Interviewer: The target is a bacterial branched-chain amino acid aminotransferase: MKPLRIGMWSGPRNISTAMMRAWENRPDCAVSDEPLYAAYLATTGLDHPGRDDVIASGDTDWRRVADALLGPVPGDKPVWYQKHMAHHLLPGMDHDWIHGLHNVLLIRDPDEVVSSYLRSRATVAPADIGLLQQAALFDELSEATGAAPVVIDSGDFLAAPEAYLRTLCGLLGLAFTERMLGWPAGRRDSDGVWAPHWYGTVWKSTGFEPPSARPAPVLDADARAVADACRPAYQKLHAQRLQA

The starting minibinder is: SWIEVYKAYIKWHIARMPNPELKEKYSRIMEEVDRRLPGMNRREKKKLLLRLWEISIITGAIQREDARRAQ

In silico complex, binder last:
Amino acid sequence: MKPLRIGMWSGPRNISTAMMRAWENRPDCAVSDEPLYAAYLATTGLDHPGRDDVIASGDTDWRRVADALLGPVPGDKPVWYQKHMAHHLLPGMDHDWIHGLHNVLLIRDPDEVVSSYLRSRATVAPADIGLLQQAALFDELSEATGAAPVVIDSGDFLAAPEAYLRTLCGLLGLAFTERMLGWPAGRRDSDGVWAPHWYGTVWKSTGFEPPSARPAPVLDADARAVADACRPAYQKLHAQRLQA
Amino acid sequence: SWIEVYKAYIKWHIARMPNPELKEKYSRIMEEVDRRLPGMNRREKKKLLLRLWEISIITGAIQREDARRAQ
Repeated sequence: MKPLRIGMWSGPRNISTAMMRAWENRPDCAVSDEPLYAAYLATTGLDHPGRDDVIASGDTDWRRVADALLGPVPGDKPVWYQKHMAHHLLPGMDHDWIHGLHNVLLIRDPDEVVSSYLRSRATVAPADIGLLQQAALFDELSEATGAAPVVIDSGDFLAAPEAYLRTLCGLLGLAFTERMLGWPAGRRDSDGVWAPHWYGTVWKSTGFEPPSARPAPVLDADARAVADACRPAYQKLHAQRLQA
Repeated sequence: SWIEVYKAYIKWHIARMPNPELKEKYSRIMEEVDRRLPGMNRREKKKLLLRLWEISIITGAIQREDARRAQ
């Protein structure tokens, strides 16, 4: 039987690592953590924390990466969950390999993304938060495959994770397992080498946290402008979201 | 579209350029892009996308250099 390859596309400051934990806890599922990141850094020359380690740890040839992502599944597993960032897709890369995946877009309210992003970064631009890229990818996949990719709003998901996972598994032809709702705390070999910089909170987690009861974020004028620039992309994707 | 992604990134960088000559230069480039885009076929759009990516790298480098000098 042909293995199931799932592409989960998000921007920064979403629940994407927790989602990867859920899928990895399936005994039938292998996971890959941002496999295009090394190629992205090598191609763009961007100076990210841990850049040299990321490049040394991964394949910088995006063609070889894309071939591998359609090739044999790690561990001979029947399911392969690939955690991807939409901004790692560069114009010099061919995107046709993505059309061979079962693609899902994981989106989050731009006010929340910008607020979270600025807690760890000094500035933000609209293309840094992933929503513009996710809207572009939605259009690309819809046109190429004749079917819109699944869109999941992270707030909706956190309010009812079991219902959303049952619905998504059903759409993919998979049996749901309660193992997706909780996982042992700690590091994983599947975590990218950048994990010590970013995954401290998820390393302590054992399951999905309910939606925050915190007040809506207050954004200064510059941050508000960025969130507003991304809002039409968010609204377009949100209108197409899965309802579980 | 992916073209709109890179247009947005470039325009954001341009708005934050302190050098008025560079700001005017890249603003005129983006105005010409906006004027021509509706008439472009698929092959022309692919070439434009690669050019916009190059411009986004250049304008981002200018912004990063300005941030370093402000420190």

All structures and binding effects here come from computation, not measurement.

Is binding gained or reduced with S1L in the binder?

Designer: Reduced, the prediction says. S1 sits in a loop at the binder's tip, grazing the target's A136 and D139. With leucine, the complex cannot be modelled reliably, so contacts offer no explanation. The starting design remains the template, the best so far, on which each trial builds.

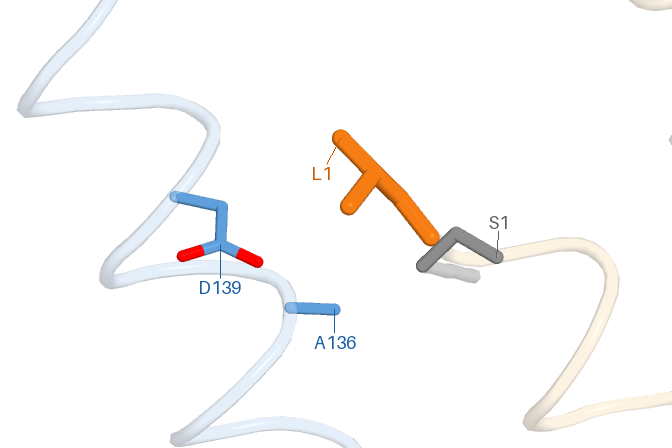
S1L beside target A136 and D139, with the old side chain gray, the new one orange and target residues blue. Here and below, any dashes link polar atoms that lie close in one sampled model; the discussion ignores those that don't recur across predictions.

Interviewer: Is W53F likely to strengthen binding?

Designer: Yes, a large gain is predicted. In the binder's third helix, W53 lies against target T43, L90 and P91. Phenylalanine keeps these and adds T44, while binder I57 also reaches target T44 and binder Y9 meets target D128. The smaller ring may let the helices settle more snugly. W53F joins the template.

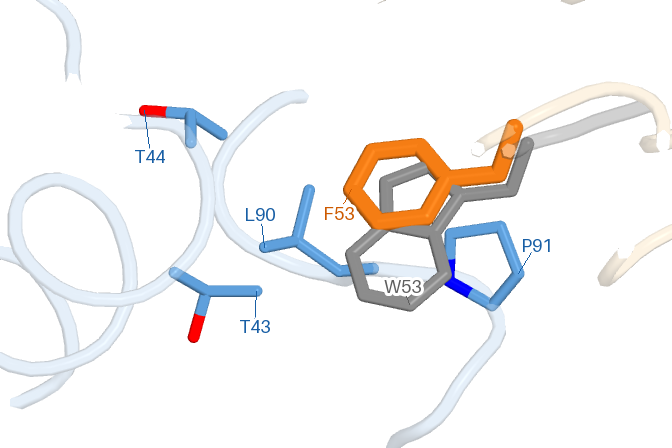
W53F with target T43, T44, L90 and P91.

Interviewer: What does R42H do to the binder's affinity for the target?

Designer: Nothing meaningful; predicted affinity holds steady. Neither residue at this third-helix position makes lasting contact with the target. Binder W12 loses touch with target A225, apparently at little cost. The template keeps R42.

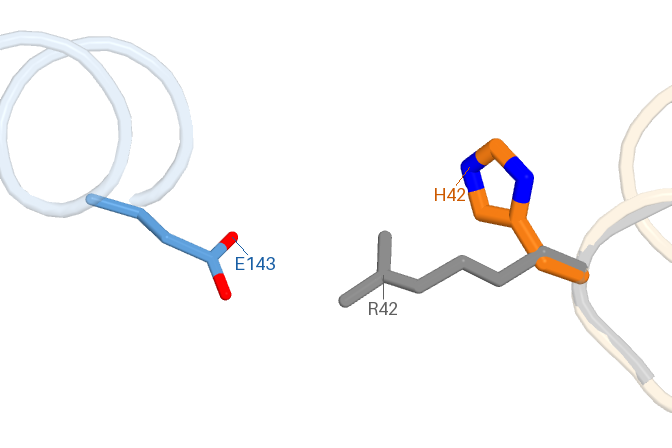
R42H with target E143.

Interviewer: How about L50F? Worth it?

Designer: Probably not; binding is predicted to fall. L50, in the third helix, rests on target P91, and phenylalanine extends to neighboring G92 as well. That added contact doesn't explain the loss, though a rigid ring may fit this target loop less comfortably. L50 stays.

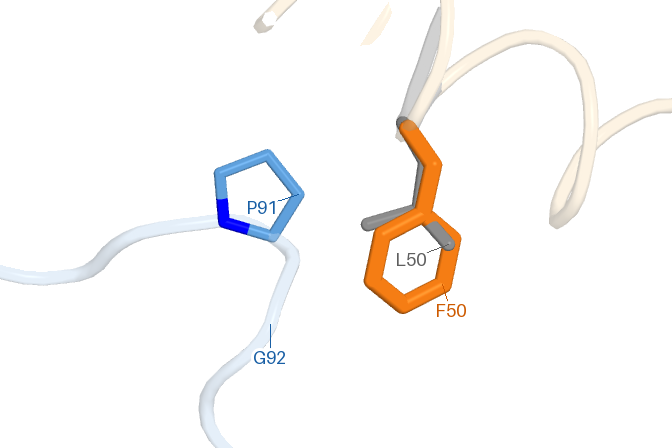
L50F with target P91 and G92.

Interviewer: Is binding gained or reduced with Y6W?

Designer: Reduced, as modelled. Y6, in the first helix, also leans on target P91. Tryptophan adds target L90, but binder Y9 and I57 lose their packing against target D128 and T44, respectively, and binder R16 loses its salt bridge to target D222. Making room for the larger ring may shift this template, which keeps Y6.

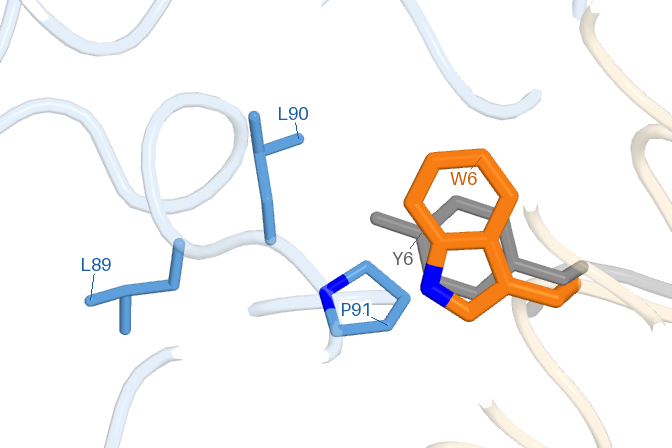
Y6W with target L89, L90 and P91.

Interviewer: Is Y9S likely to strengthen binding?

Designer: No, it is predicted to be neutral. Y9, in the first helix, covers target A125, A127 and D128 and hydrogen-bonds to D128. Serine only skims target A125, P126 and A127. Meanwhile, binder H13 gains packing against target A125, and binder R16 against target D222, which may compensate. The template is unchanged.

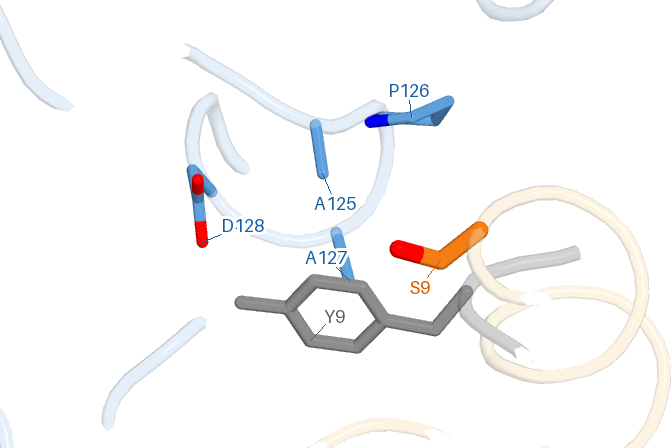
Y9S with target A125, P126, A127 and D128.

Interviewer: What does Y9D/I57L do to affinity?

Designer: It raises predicted affinity greatly. Aspartate gives up tyrosine's contacts with target A125 and D128, but stays against A127 and hydrogen-bonds to its backbone. A127 lies near the start of a target helix, where exposed backbone NH groups often welcome a negative side chain. In the binder's third helix, L57 touches target T44 as isoleucine did. This trial cannot divide the credit, and both edits enter the template.

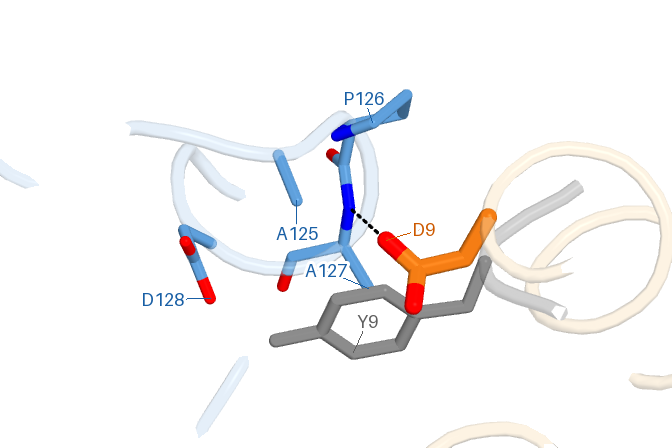
Y9D with target A125, P126, A127 and D128.

Interviewer: Would A67V be worth making?

Designer: Not for binding; no change is expected. Near the end of the third helix, valine turns alanine's glancing contact with target T123 into steadier packing, but that seems to add too little to matter. A67 stays.

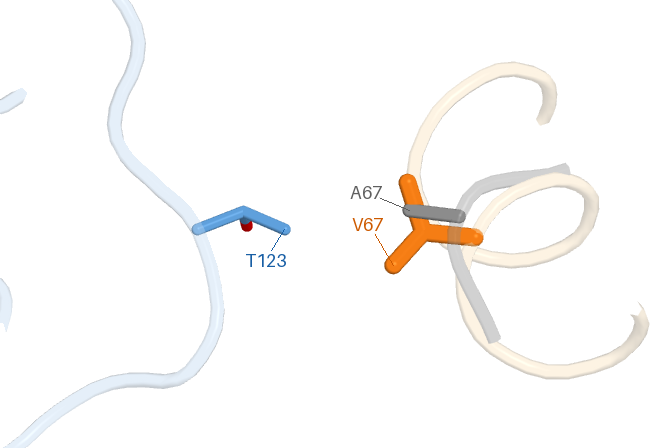
A67V with target T123.

Interviewer: On the current template, is binding gained or reduced with Y6W?

Designer: Neither; predicted binding is about the same. Tryptophan keeps tyrosine's contact with target P91 and adds L90 and A127, this time without losses elsewhere. Its effect seems to depend on its surroundings, which now include binder D9 and L57. The template retains Y6.

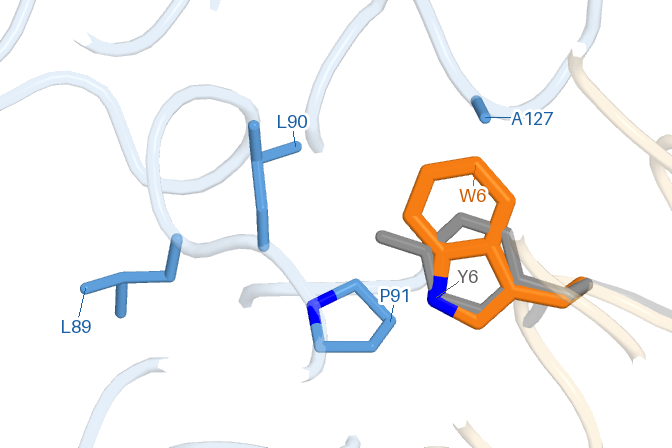
Y6W with target L89, L90, P91 and A127.

Interviewer: Is Y6M likely to strengthen binding?

Designer: No, it is predicted to weaken it. Methionine still reaches target P91, but binder D9 loses its hydrogen bond to the target's A127 backbone. An aromatic ring at position 6 may help hold the first helix in place in a way the flexible methionine cannot. Y6 stays.

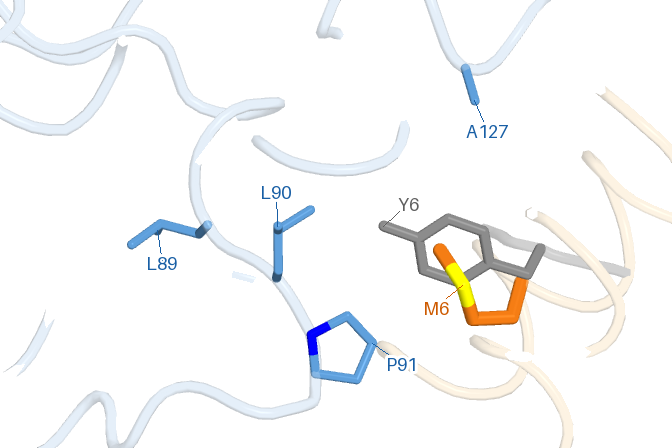
Y6M with target L89, L90, P91 and A127.

Interviewer: What does E21K do to affinity?

Designer: Nothing meaningful in the prediction. Position 21 is in the binder's second helix, and neither glutamate nor lysine engages the target, which probably explains why reversing the charge matters so little. The template keeps E21.

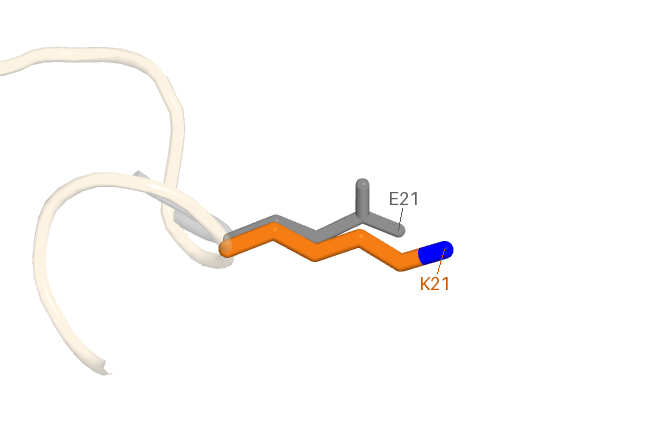
E21K, with no target residue near enough to draw.

Interviewer: And D9S, is that worth it?

Designer: Probably not; weaker binding is expected. Serine loses the hydrogen bond to the target's A127 backbone and only brushes A125 and A127. Because binder L57 is present in both designs, this suggests that aspartate contributes in its own right. Serine's shorter, neutral side chain seems unable to stand in for it, and D9 stays.

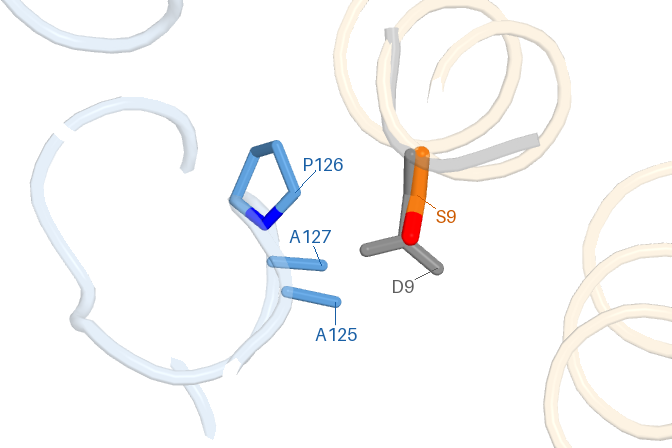
D9S with target A125, P126 and A127.

Interviewer: Is binding gained or reduced with W2F?

Designer: Neither; computed binding is essentially unchanged. W2, early in the first helix, nestles among target L89, H95, Q133, A136 and L137 and hydrogen-bonds to E140. Phenylalanine lacks the ring NH for that bond and keeps only target H95, Q133 and A136. A smaller aromatic seems sufficient, though the contacts don't show why the losses cost so little. W2 remains in the template.

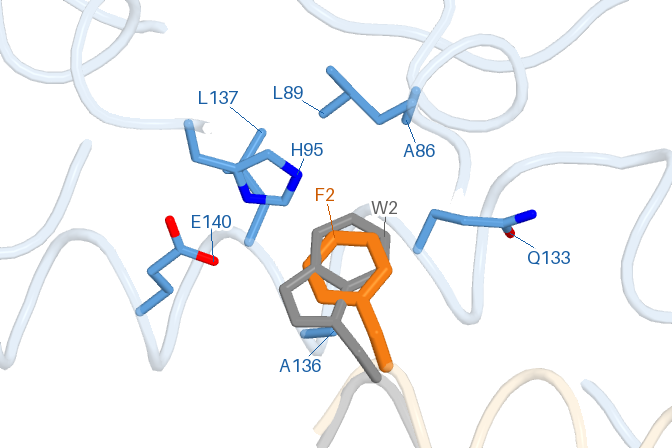
W2F with target residues including L89, H95, Q133, A136, L137 and E140.

Interviewer: Is D9L likely to strengthen binding?

Designer: No, the prediction is for weaker binding. Leucine still sits against target A127, but its hydrocarbon side chain cannot hydrogen-bond to the backbone. With a roughly similar shape to aspartate, it suggests that the polar interaction matters more than filling the space. D9 is kept.

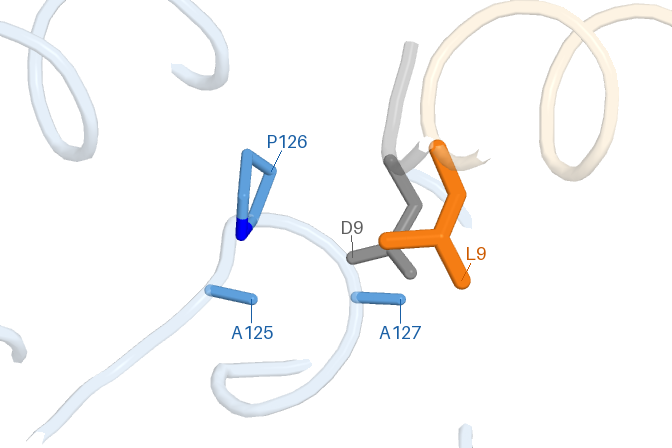
D9L with target A125, P126 and A127.

Interviewer: What does R16S/L49F do to affinity?

Designer: Predicted affinity holds about steady. In the first helix, serine gives up arginine's packing and salt bridge with target D222. In the third, F49 rests on target P91 as leucine did. Binder V5 and Y6 gain contact with target A127, and binder A8 with target P126. Gains may offset losses, but the edits' separate effects are unknown. Neither is carried forward.

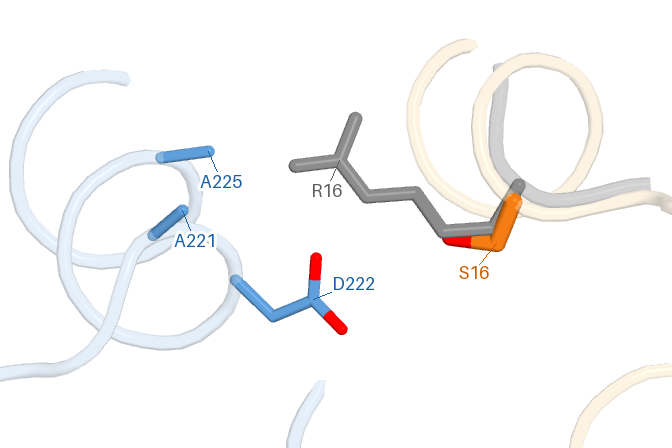
R16S with target A221, D222 and A225.

Interviewer: Is Q63Y worth making?

Designer: Probably, yes. A gain in binding is predicted. Q63, in the third helix, scarcely reaches target T123, whereas tyrosine lies against it. The broad ring probably gives that loop residue a better surface than flexible glutamine does. Q63Y joins the template.

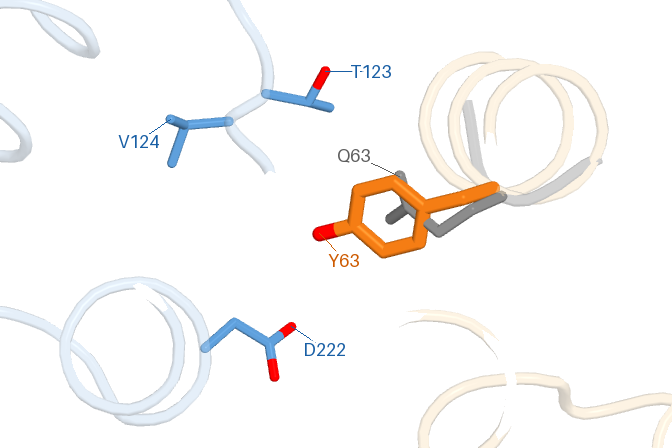
Q63Y with target T123, V124 and D222.

Interviewer: Which design comes out best overall?

Designer: The one carrying Y9D/W53F/I57L/Q63Y. It is predicted to bind far better than the start, with a confidently modelled interface. Its sequence is: SWIEVYKADIKWHIARMPNPELKEKYSRIMEEVDRRLPGMNRREKKKLLLRLFEISLITGAIYREDARRAQ

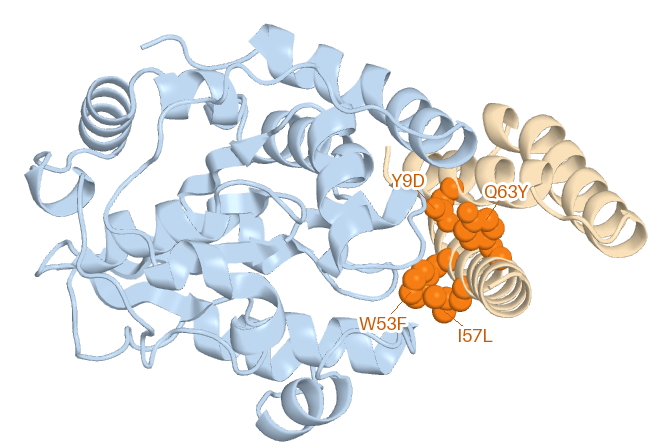
The whole final complex, with the target pale blue, the binder pale orange and the side chains changed by Y9D/W53F/I57L/Q63Y as orange spheres.

Interviewer: So what does this target want from a binder?

Designer: The predictions favor close packing from the binder's first and third helices, plus a well-placed polar contact. On the first, they favor aspartate at position 9, bonded to the target's A127 backbone, and tyrosine at 6, against target P91. Position 2 accepts tryptophan or phenylalanine beside target H95, Q133 and A136. Binder V5 covers target L132 and Q133, and binder W12 spans the patch around target P126 and V226, though neither is varied here. The salt bridge from binder R16 to target D222 appears dispensable, at least alongside L49F.

On the third helix, they favor phenylalanine over tryptophan at 53, against target T43, L90 and P91, leucine at 50, and tyrosine at 63, against target T123. Binder L49, L57 and R64 complete this face against target P91, T44 and L46, respectively.

They argue against leucine at binder position 1, methionine at 6, phenylalanine at 50, and trading D9 for serine or leucine. Extra bulk around target P91 brings no predicted gain and sometimes a loss, so side chains there are better chosen for fit than for size.